Target, a nuclear transport factor 2 family protein from Paracoccaceae: MTFSFRDAERRLWLEGAEAFRDLLHDDAVMTLAMPGPVMSGDAIHDSIRDLPRWDDVTFRSVREADHIATHVFAYEAEGRRDGQNLYRAACLSVWANGDDGWRLIAHSQLPGDATGERHDA
Starting binder, a 70-residue minibinder: SEMEFVYRFNQRKWAPKFLSGEIPTDEDYEKFLREFKEELEKSKLSEEEKKRAYEKYKEYASMNMAYLRR

Every structure and every binding outcome here was computed by a model, not measured, so experiments might show something different.

The first template, meaning the best design so far, was the starting binder. Relative to it, Tyr67Leu was predicted to make the interaction with the target stronger, so the variant became the new template. Position 67 lies on the binder's third helix. The tyrosine had packed against the target's Ala33 and Pro111, and its side chain had hydrogen-bonded to the backbone of Pro111. The leucine only grazed the target's Ala33 and Pro35. Gains appeared on the first helix instead: Arg8 reached the target's Ala43, Phe18 reached Leu32, and the backbone of Leu19 hydrogen-bonded to Gln109. These may have outweighed the local loss.

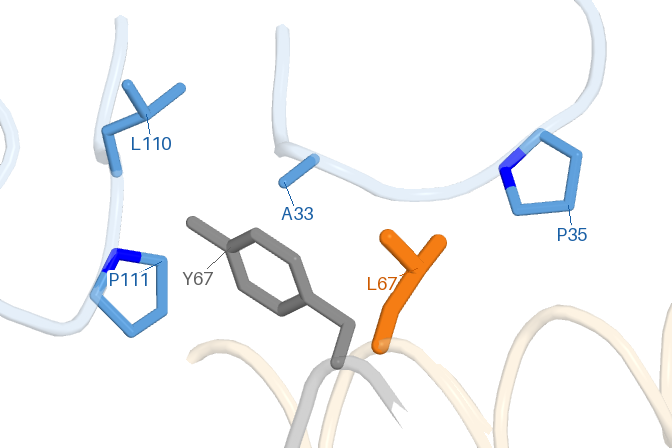
Close-up of Tyr67Leu, with the old side chain in gray, the new one in orange, and the target's Ala33, Pro35, Leu110 and Pro111 in blue. These views use one predicted model apiece and draw its polar contacts as dashes; the text follows the consensus of the predictions, so the two can differ.

Entry for Gln11Arg/Glu27Asp/Met63Glu: relative to the template, predicted binding deteriorated, and the template stayed in place. Gln11, on helix 1, had packed on the target's Met34 and Met39; the arginine met Leu32 and Met39. Residue 27, on helix 2, had no lasting target contact in either form, and residue 63, on helix 3, stayed against the target's Pro35. The binder as a whole shifted, and Ala15 lost its packing on Met34 and Met39. A long charged side chain may sit poorly beside two methionines, but with three substitutions together none can be singled out.

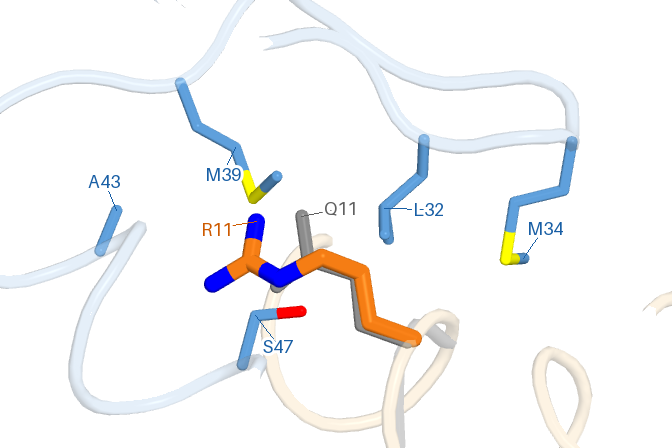
Close-up of Gln11Arg, the old binder laid onto the new pose, with the target's Leu32, Met34, Met39, Ala43 and Ser47.

Against the target, the Pro16Trp variant was predicted to perform far worse than the template, which was kept. Pro16, on helix 1, had packed on Ser47 of a target helix. The tryptophan turned to the target's loop residues Leu51 and Pro52. Meanwhile the binder's Arg8 lost its packing on Ala43 and its salt bridge with Asp46, and Phe18 lost Leu32. The likely trouble is size: a bulky ring where a compact residue had fitted.

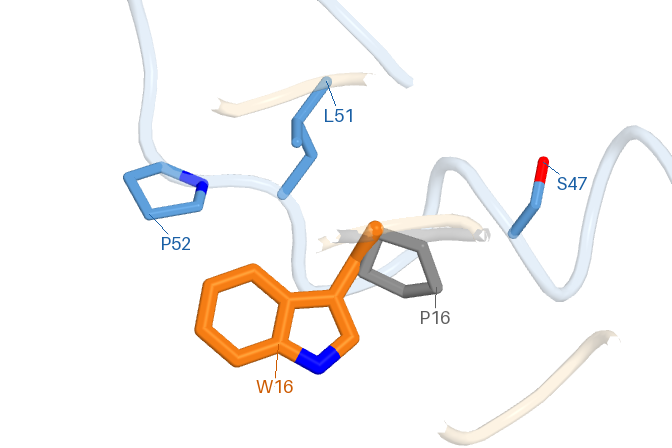
Close-up of Pro16Trp, with the target's Ser47, Leu51 and Pro52.

With Leu19Arg/Met63Val/Leu67Phe, the binder was expected to bind far less tightly, and the template did not change. In the template, Leu19 on helix 1 packed on the target's Leu32 and Leu51, and its backbone hydrogen-bonded to Gln109. On helix 3, Met63 packed on Pro35 while Leu67 made only light contact. The model gave no reliable placement for the variant, so new contacts cannot be read. Putting a positive charge among leucines is a plausible cause, though the other two substitutions may have contributed.

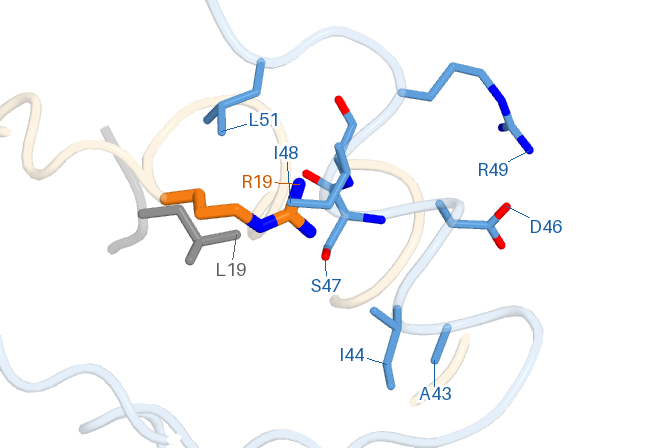
Close-up of Leu19Arg, the variant laid onto the earlier design's pose, with the target's Ala43, Ile44, Asp46, Ser47, Ile48, Arg49 and Leu51.

The log for Phe18Trp, set against the template, read "equivalent": predicted binding was about the same, and the template was retained. Phe18, on helix 1, packed on the target's Leu32, Ala33 and Met34, and its backbone hydrogen-bonded to Tyr87. The tryptophan kept all three packing partners but not the backbone bond. Contacts from Arg8 to Ala43, Gln11 to Met34 and the Leu19 backbone to Gln109 also disappeared. The preserved aromatic packing may have compensated, though the contacts do not settle it.

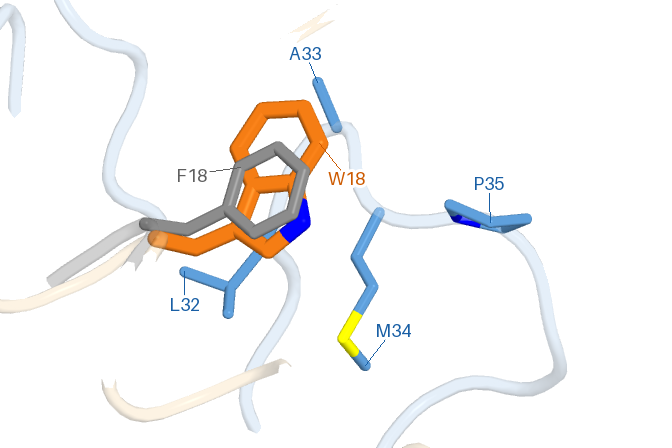
Close-up of Phe18Trp, with the target's Leu32, Ala33, Met34 and Pro35.

Flag on Phe18Tyr/Leu19Met/Glu22Ser: a large predicted loss of affinity, so the template remained as before. Phe18 and Leu19 had the helix 1 contacts already described, while Glu22, in the loop after that helix, lightly touched the target's Pro52 and Gln84. No dependable pose emerged for the variant. The contacts therefore cannot explain the result or show which of the three substitutions was responsible.

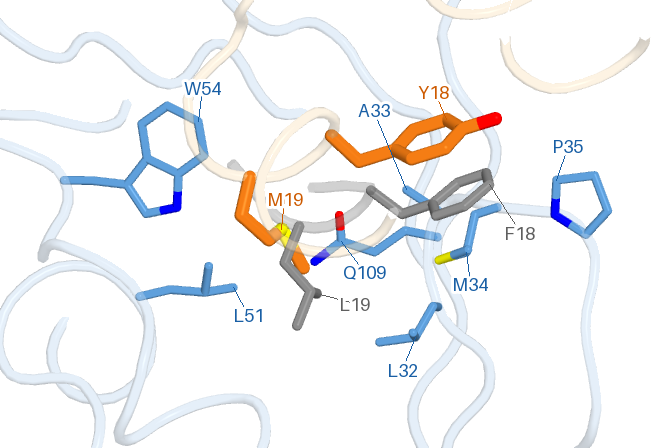
Close-up of Phe18Tyr and Leu19Met, with the target's Leu32, Ala33, Met34, Pro35, Leu51, Trp54 and Gln109.

Relative to the template, Tyr7Asp/Phe18Tyr/Arg70Asp was predicted to make the interaction with the target stronger, and the variant was carried forward as the template. Tyr7, near the start of helix 1, had packed on the target's Pro37; the aspartate only brushed Gly36. Tyr18 kept Ala33, Met34 and the backbone hydrogen bond to Tyr87, but gave up Leu32. Residue 70, at the binder's tail, had no steady target contact before or after. The listed contacts shrank, so they do not account for the gain, and the three substitutions were not separated.

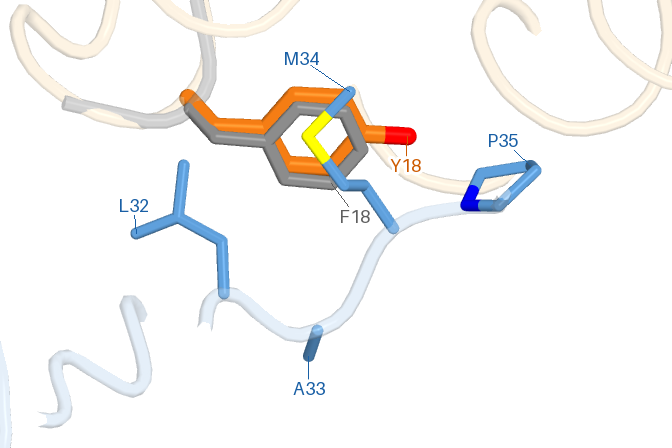
Close-up of Phe18Tyr, with the target's Leu32, Ala33, Met34 and Pro35.

Entry for Asn10Leu/Tyr18Phe/Met63Glu: relative to the template, predicted binding deteriorated sharply, and the template was not replaced. On helix 1, the Asn10 side chain had hydrogen-bonded to the backbone of the target's Pro35; the leucine packed on Met34 instead. Position 18 kept its contacts as phenylalanine. Glu63 touched Pro35 only lightly, where Met63 had packed on it, and Tyr60 also lost Pro35. One plausible factor is that leucine's side chain cannot hydrogen-bond, but the substitutions came as a set.

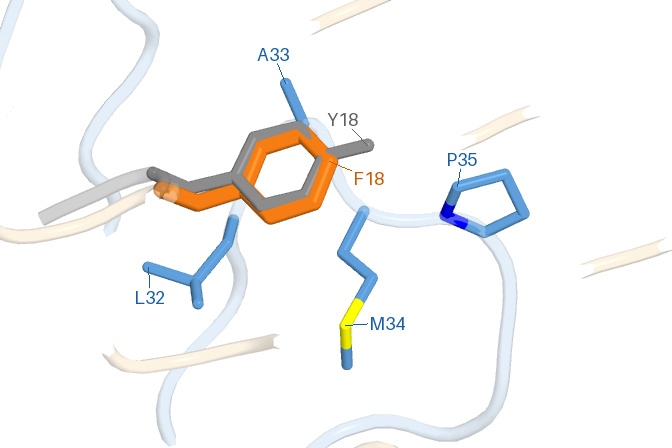
Close-up of Tyr18Phe, with the target's Leu32, Ala33, Met34 and Pro35.

Against the target, the Arg8Tyr/Lys17Tyr variant was predicted to perform better than the template, and it took over that role. Arg8, on helix 1, had packed on the target's Ala43 and formed a salt bridge with Asp46. Tyr8 had no steady target contact, and neither did residue 17 in either form. The binder's Arg12 now packed on Ala43 and formed the salt bridge with Asp46, while the Gln11 side chain hydrogen-bonded to the backbone of Pro37. Removing Arg8 may have let Arg12 take over the acidic partner, though the two tyrosines were not tested apart.

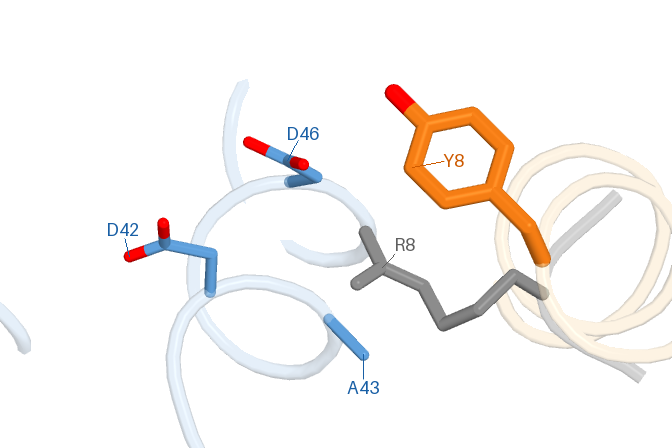
Close-up of Arg8Tyr, with the target's Asp42, Ala43 and Asp46.

With Gly21Glu, the binder was expected to bind far less tightly, and the template was unchanged. Gly21, in the loop after helix 1, had lightly touched the target's Tyr87; the glutamate packed on it. Three helix 1 contacts vanished: the Asn10 hydrogen bond to the backbone of Pro35, Arg12's packing on Ala43, and the Tyr18 backbone bond to Tyr87. Glycine has no side chain, so the added bulk probably disturbed a close approach.

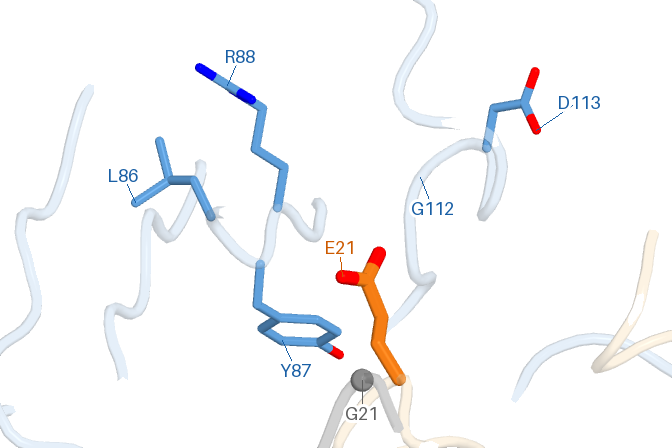
Close-up of Gly21Glu, with the target's Leu86, Tyr87, Arg88, Gly112 and Asp113.

The log for Gln11Glu/Ala15Met/Leu19Arg, set against the template, read "much worse" by prediction, and the template was kept. All three positions lie on helix 1. Gln11 and Ala15 packed on the target's Met34 and Met39, with Gln11 also bonded to the Pro37 backbone, and Leu19 packed on Leu32 and Leu51. The variant had no trustworthy pose. Charges at two largely nonpolar contact sites may have hurt, but the larger residue at 15 cannot be excluded.

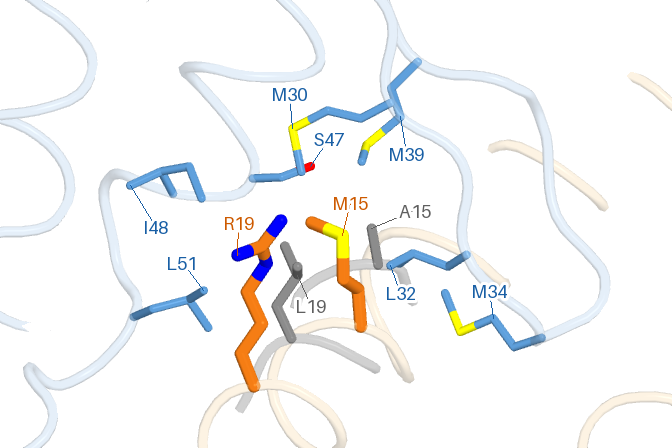
Close-up of Ala15Met and Leu19Arg, with the target's Met30, Leu32, Met34, Met39, Ser47, Ile48 and Leu51.

Flag on Gln11Leu/Arg12Met/Ala15Leu: a large predicted loss of affinity, and the template held its place. Arg12, on helix 1 beside Gln11, had packed on the target's Ala43 and Asp46 and formed a salt bridge with Asp46. Methionine has no charge with which to replace that bridge, and leucine at 11 cannot form a side-chain hydrogen bond. Both points are inferences, since the variant's pose was unreliable and the three substitutions were made together.

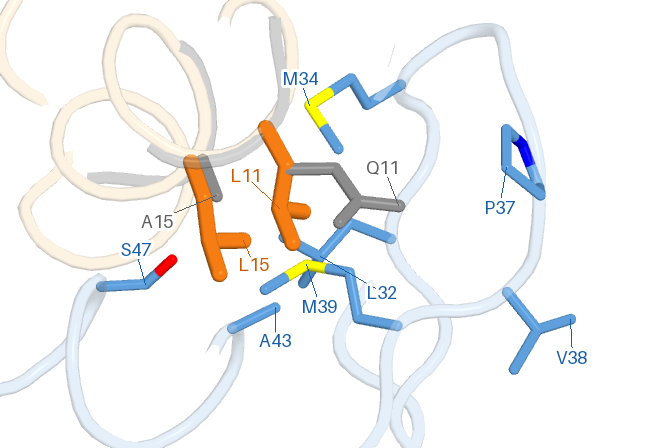
Close-up of Gln11Leu and Ala15Leu, the variant laid onto the earlier design's pose, with the target's Leu32, Met34, Pro37, Val38, Met39, Ala43 and Ser47.

Relative to the template, Gln11Asn was predicted to make the interaction with the target far weaker, and the template stood. The asparagine still packed on the target's Met39 but lost Met34 and the hydrogen bond to the Pro37 backbone. Next to it, Arg12 lost Ala43 and its salt bridge with Asp46, and lay near the target's Arg49, a like charge. Asparagine is polar like glutamine but shorter, so reach probably matters here.

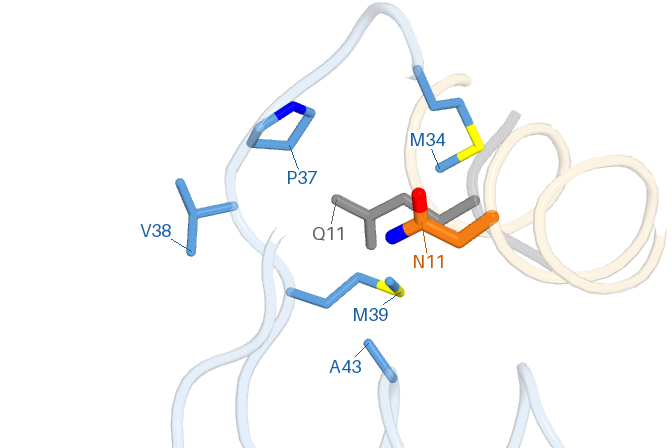
Close-up of Gln11Asn, with the target's Met34, Pro37, Val38, Met39 and Ala43.

Entry for Gln11Lys/Ala15Ile/Leu19Phe: relative to the template, predicted binding deteriorated severely, and the template was left alone. The same three helix 1 positions were involved, facing the target's Met34 and Met39 and, further along, Leu32 and Leu51. With no convincing pose, the new contacts are unknown. Extra bulk at 15 and 19 may have crowded the interface, but the set does not isolate a cause.

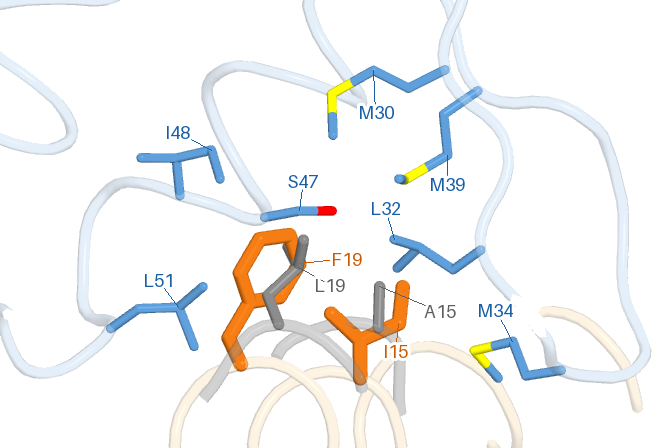
Close-up of Ala15Ile and Leu19Phe, with the target's Met30, Leu32, Met34, Met39, Ser47, Ile48 and Leu51.

Against the target, the Tyr18Phe/Ser20Tyr variant was predicted to perform far worse than the template, which was retained. Phe18 kept its packing on the target's Leu32, Ala33 and Met34 but lost the backbone hydrogen bond to Tyr87. Ser20, at the end of helix 1, had packed on Pro52 with a backbone bond to Arg81. Tyr20 kept both, added packing on Trp54 and Arg81, and hydrogen-bonded to the backbone of Arg53. More contacts accompanied a much poorer prediction, and the contact list does not explain why.

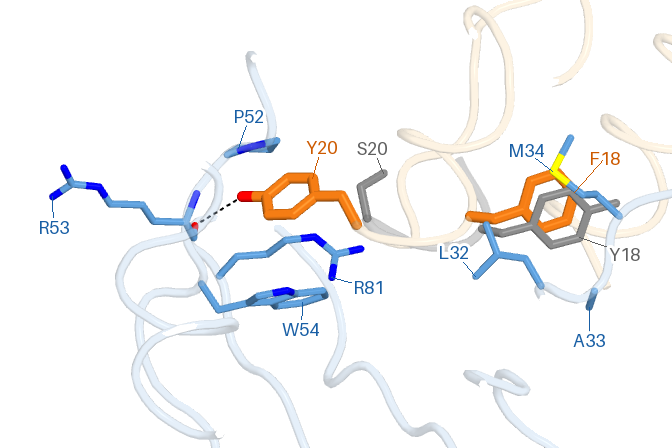
Close-up of Tyr18Phe and Ser20Tyr, with the target's Leu32, Ala33, Met34, Pro52, Arg53, Trp54 and Arg81.

With Ala15Tyr/Pro16Val/Leu19Trp, the binder was expected to bind far less tightly, and the template did not move. Ala15 had packed on the target's Met34 and Met39, Pro16 on Ser47, and Leu19 on Leu32 and Leu51. No pose could be relied on for the variant. Two large aromatic residues replacing smaller ones may have been too much for this face of helix 1, though the valine could also have played a part.

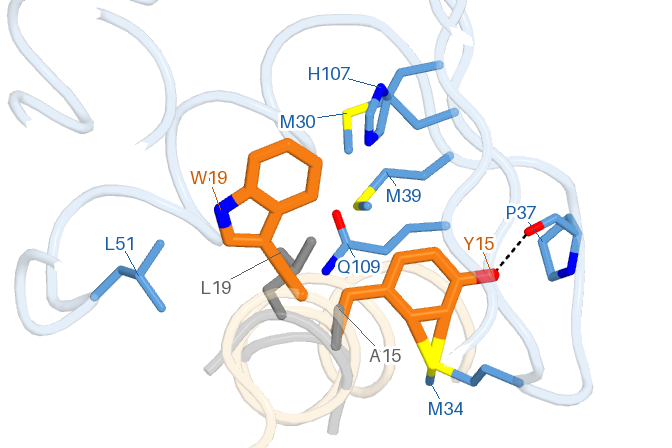
Close-up of Ala15Tyr and Leu19Trp, with the target's Met30, Met34, Pro37, Met39, Leu51, His107 and Gln109.

The log for Tyr18Phe/Tyr60Leu/Asn64His, set against the template, read "worse" by prediction, and the template was kept. Phe18 retained every contact of the tyrosine. On helix 3, Tyr60 had packed on the target's Pro35 and Gly36, whereas Leu60 barely reached Pro35. His64 still packed on Pro35, as Asn64 had, and Leu67 now joined it. Losing the aromatic ring at 60 is the most visible local change, but the trio cannot be untangled.

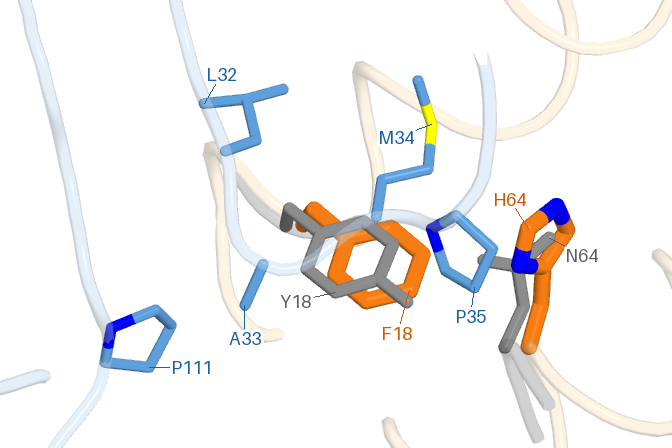
Close-up of Tyr18Phe and Asn64His, with the target's Leu32, Ala33, Met34, Pro35 and Pro111.

Flag on Gln11Val/Leu67Phe: a large predicted loss of affinity, so the template was not updated. Val11 kept the target's Met39 but lost Met34 and the bond to the Pro37 backbone, which valine's nonpolar side chain cannot make. Phe67 packed on Pro35. Tyr8 gained a hydrogen bond to Asp46, while Arg12 lost both Ala43 and its salt bridge with that same aspartate. The two substitutions were not tested separately here.

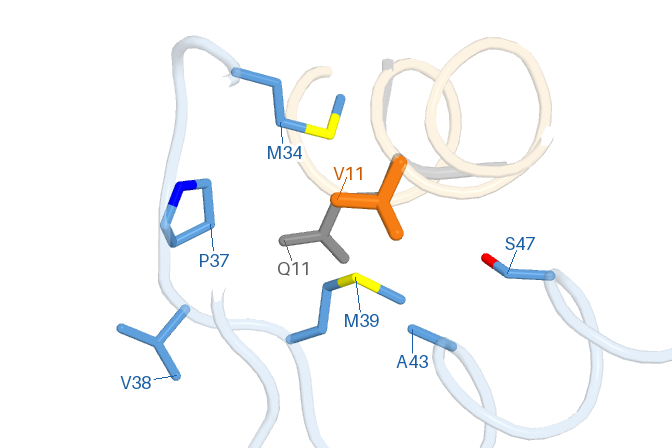
Close-up of Gln11Val, with the target's Met34, Pro37, Val38, Met39, Ala43 and Ser47.

Relative to the template, Gln11Met was predicted to make the interaction with the target far weaker, and the template was retained. Met11 packed on the target's Pro37, Met39 and Ala43, and its backbone hydrogen-bonded to Ser47. Tyr8 packed on Ala43 and hydrogen-bonded to Asp46. Against these gains, the side-chain bond to the Pro37 backbone was gone, and Arg12 lost Ala43 and its salt bridge, ending near the target's Arg49. Methionine is similar in length to glutamine but cannot replace its polar end group, which may be the key difference.

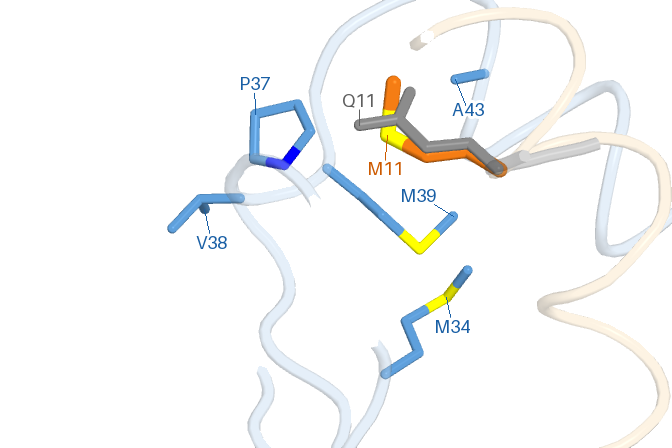
Close-up of Gln11Met, with the target's Met34, Pro37, Val38, Met39 and Ala43.

The overall best design was therefore the Arg8Tyr/Lys17Tyr variant, which also carries Tyr7Asp, Phe18Tyr, Tyr67Leu and Arg70Asp. It was predicted to bind far better than the starting binder.

Final design: SEMEFVDYFNQRKWAPYYLSGEIPTDEDYEKFLREFKEELEKSKLSEEEKKRAYEKYKEYASMNMALLRD

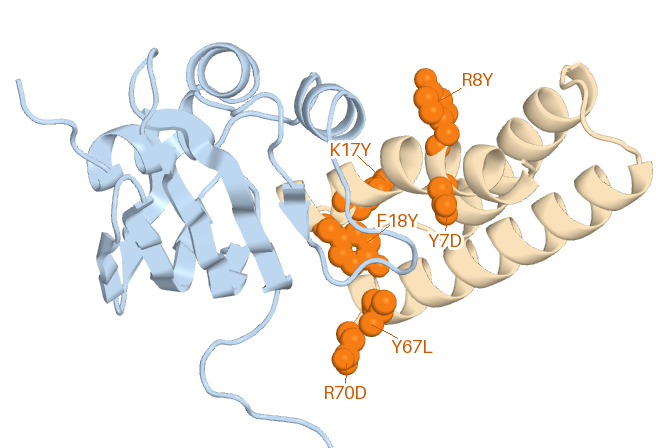
The whole final complex, with the target in pale blue, the binder in pale orange, and the side chains that differ from the start as orange spheres.

What the predictions favor for this target is a closely fitted first helix, supported by lighter contacts from the third. Position 11 gives the clearest lesson. Glutamine suits it, packing on the target's Met34 and Met39 while bonding to the Pro37 backbone; asparagine and methionine, each tried alone, were both predicted to be far worse. Arg12 should be kept for its salt bridge with Asp46, which was also missing in both of those variants.

Compact residues are favored at 16 and 21: proline beside Ser47 and glycine near Tyr87. Tryptophan and glutamate there were single substitutions with large predicted losses. Small alanine at 15 and mid-sized, nonpolar leucine at 19 also look worth keeping, though their replacements were only tested in combinations. The same doubt applies to Asn10, which bonds to the Pro35 backbone, and to Ser20, near Pro52.

Position 18 wants an aromatic residue against Leu32, Ala33 and Met34. Phenylalanine and tryptophan were predicted to be about equal, and tyrosine belongs to the best design without its own effect having been isolated. On helix 3, Tyr60, Met63 and Asn64 form a patch around Pro35 that is best left alone, while leucine at 67 was favored over tyrosine in a direct test. The changes at 7, 8, 17 and 70 came in favorable sets, so their separate worth is unknown.

The main things to avoid are bulk where helix 1 sits close to the target, charge among its nonpolar contacts, and any change that pulls Arg12 away from Asp46. Counting contacts is not enough either: some variants gained several and were still predicted to bind far less well.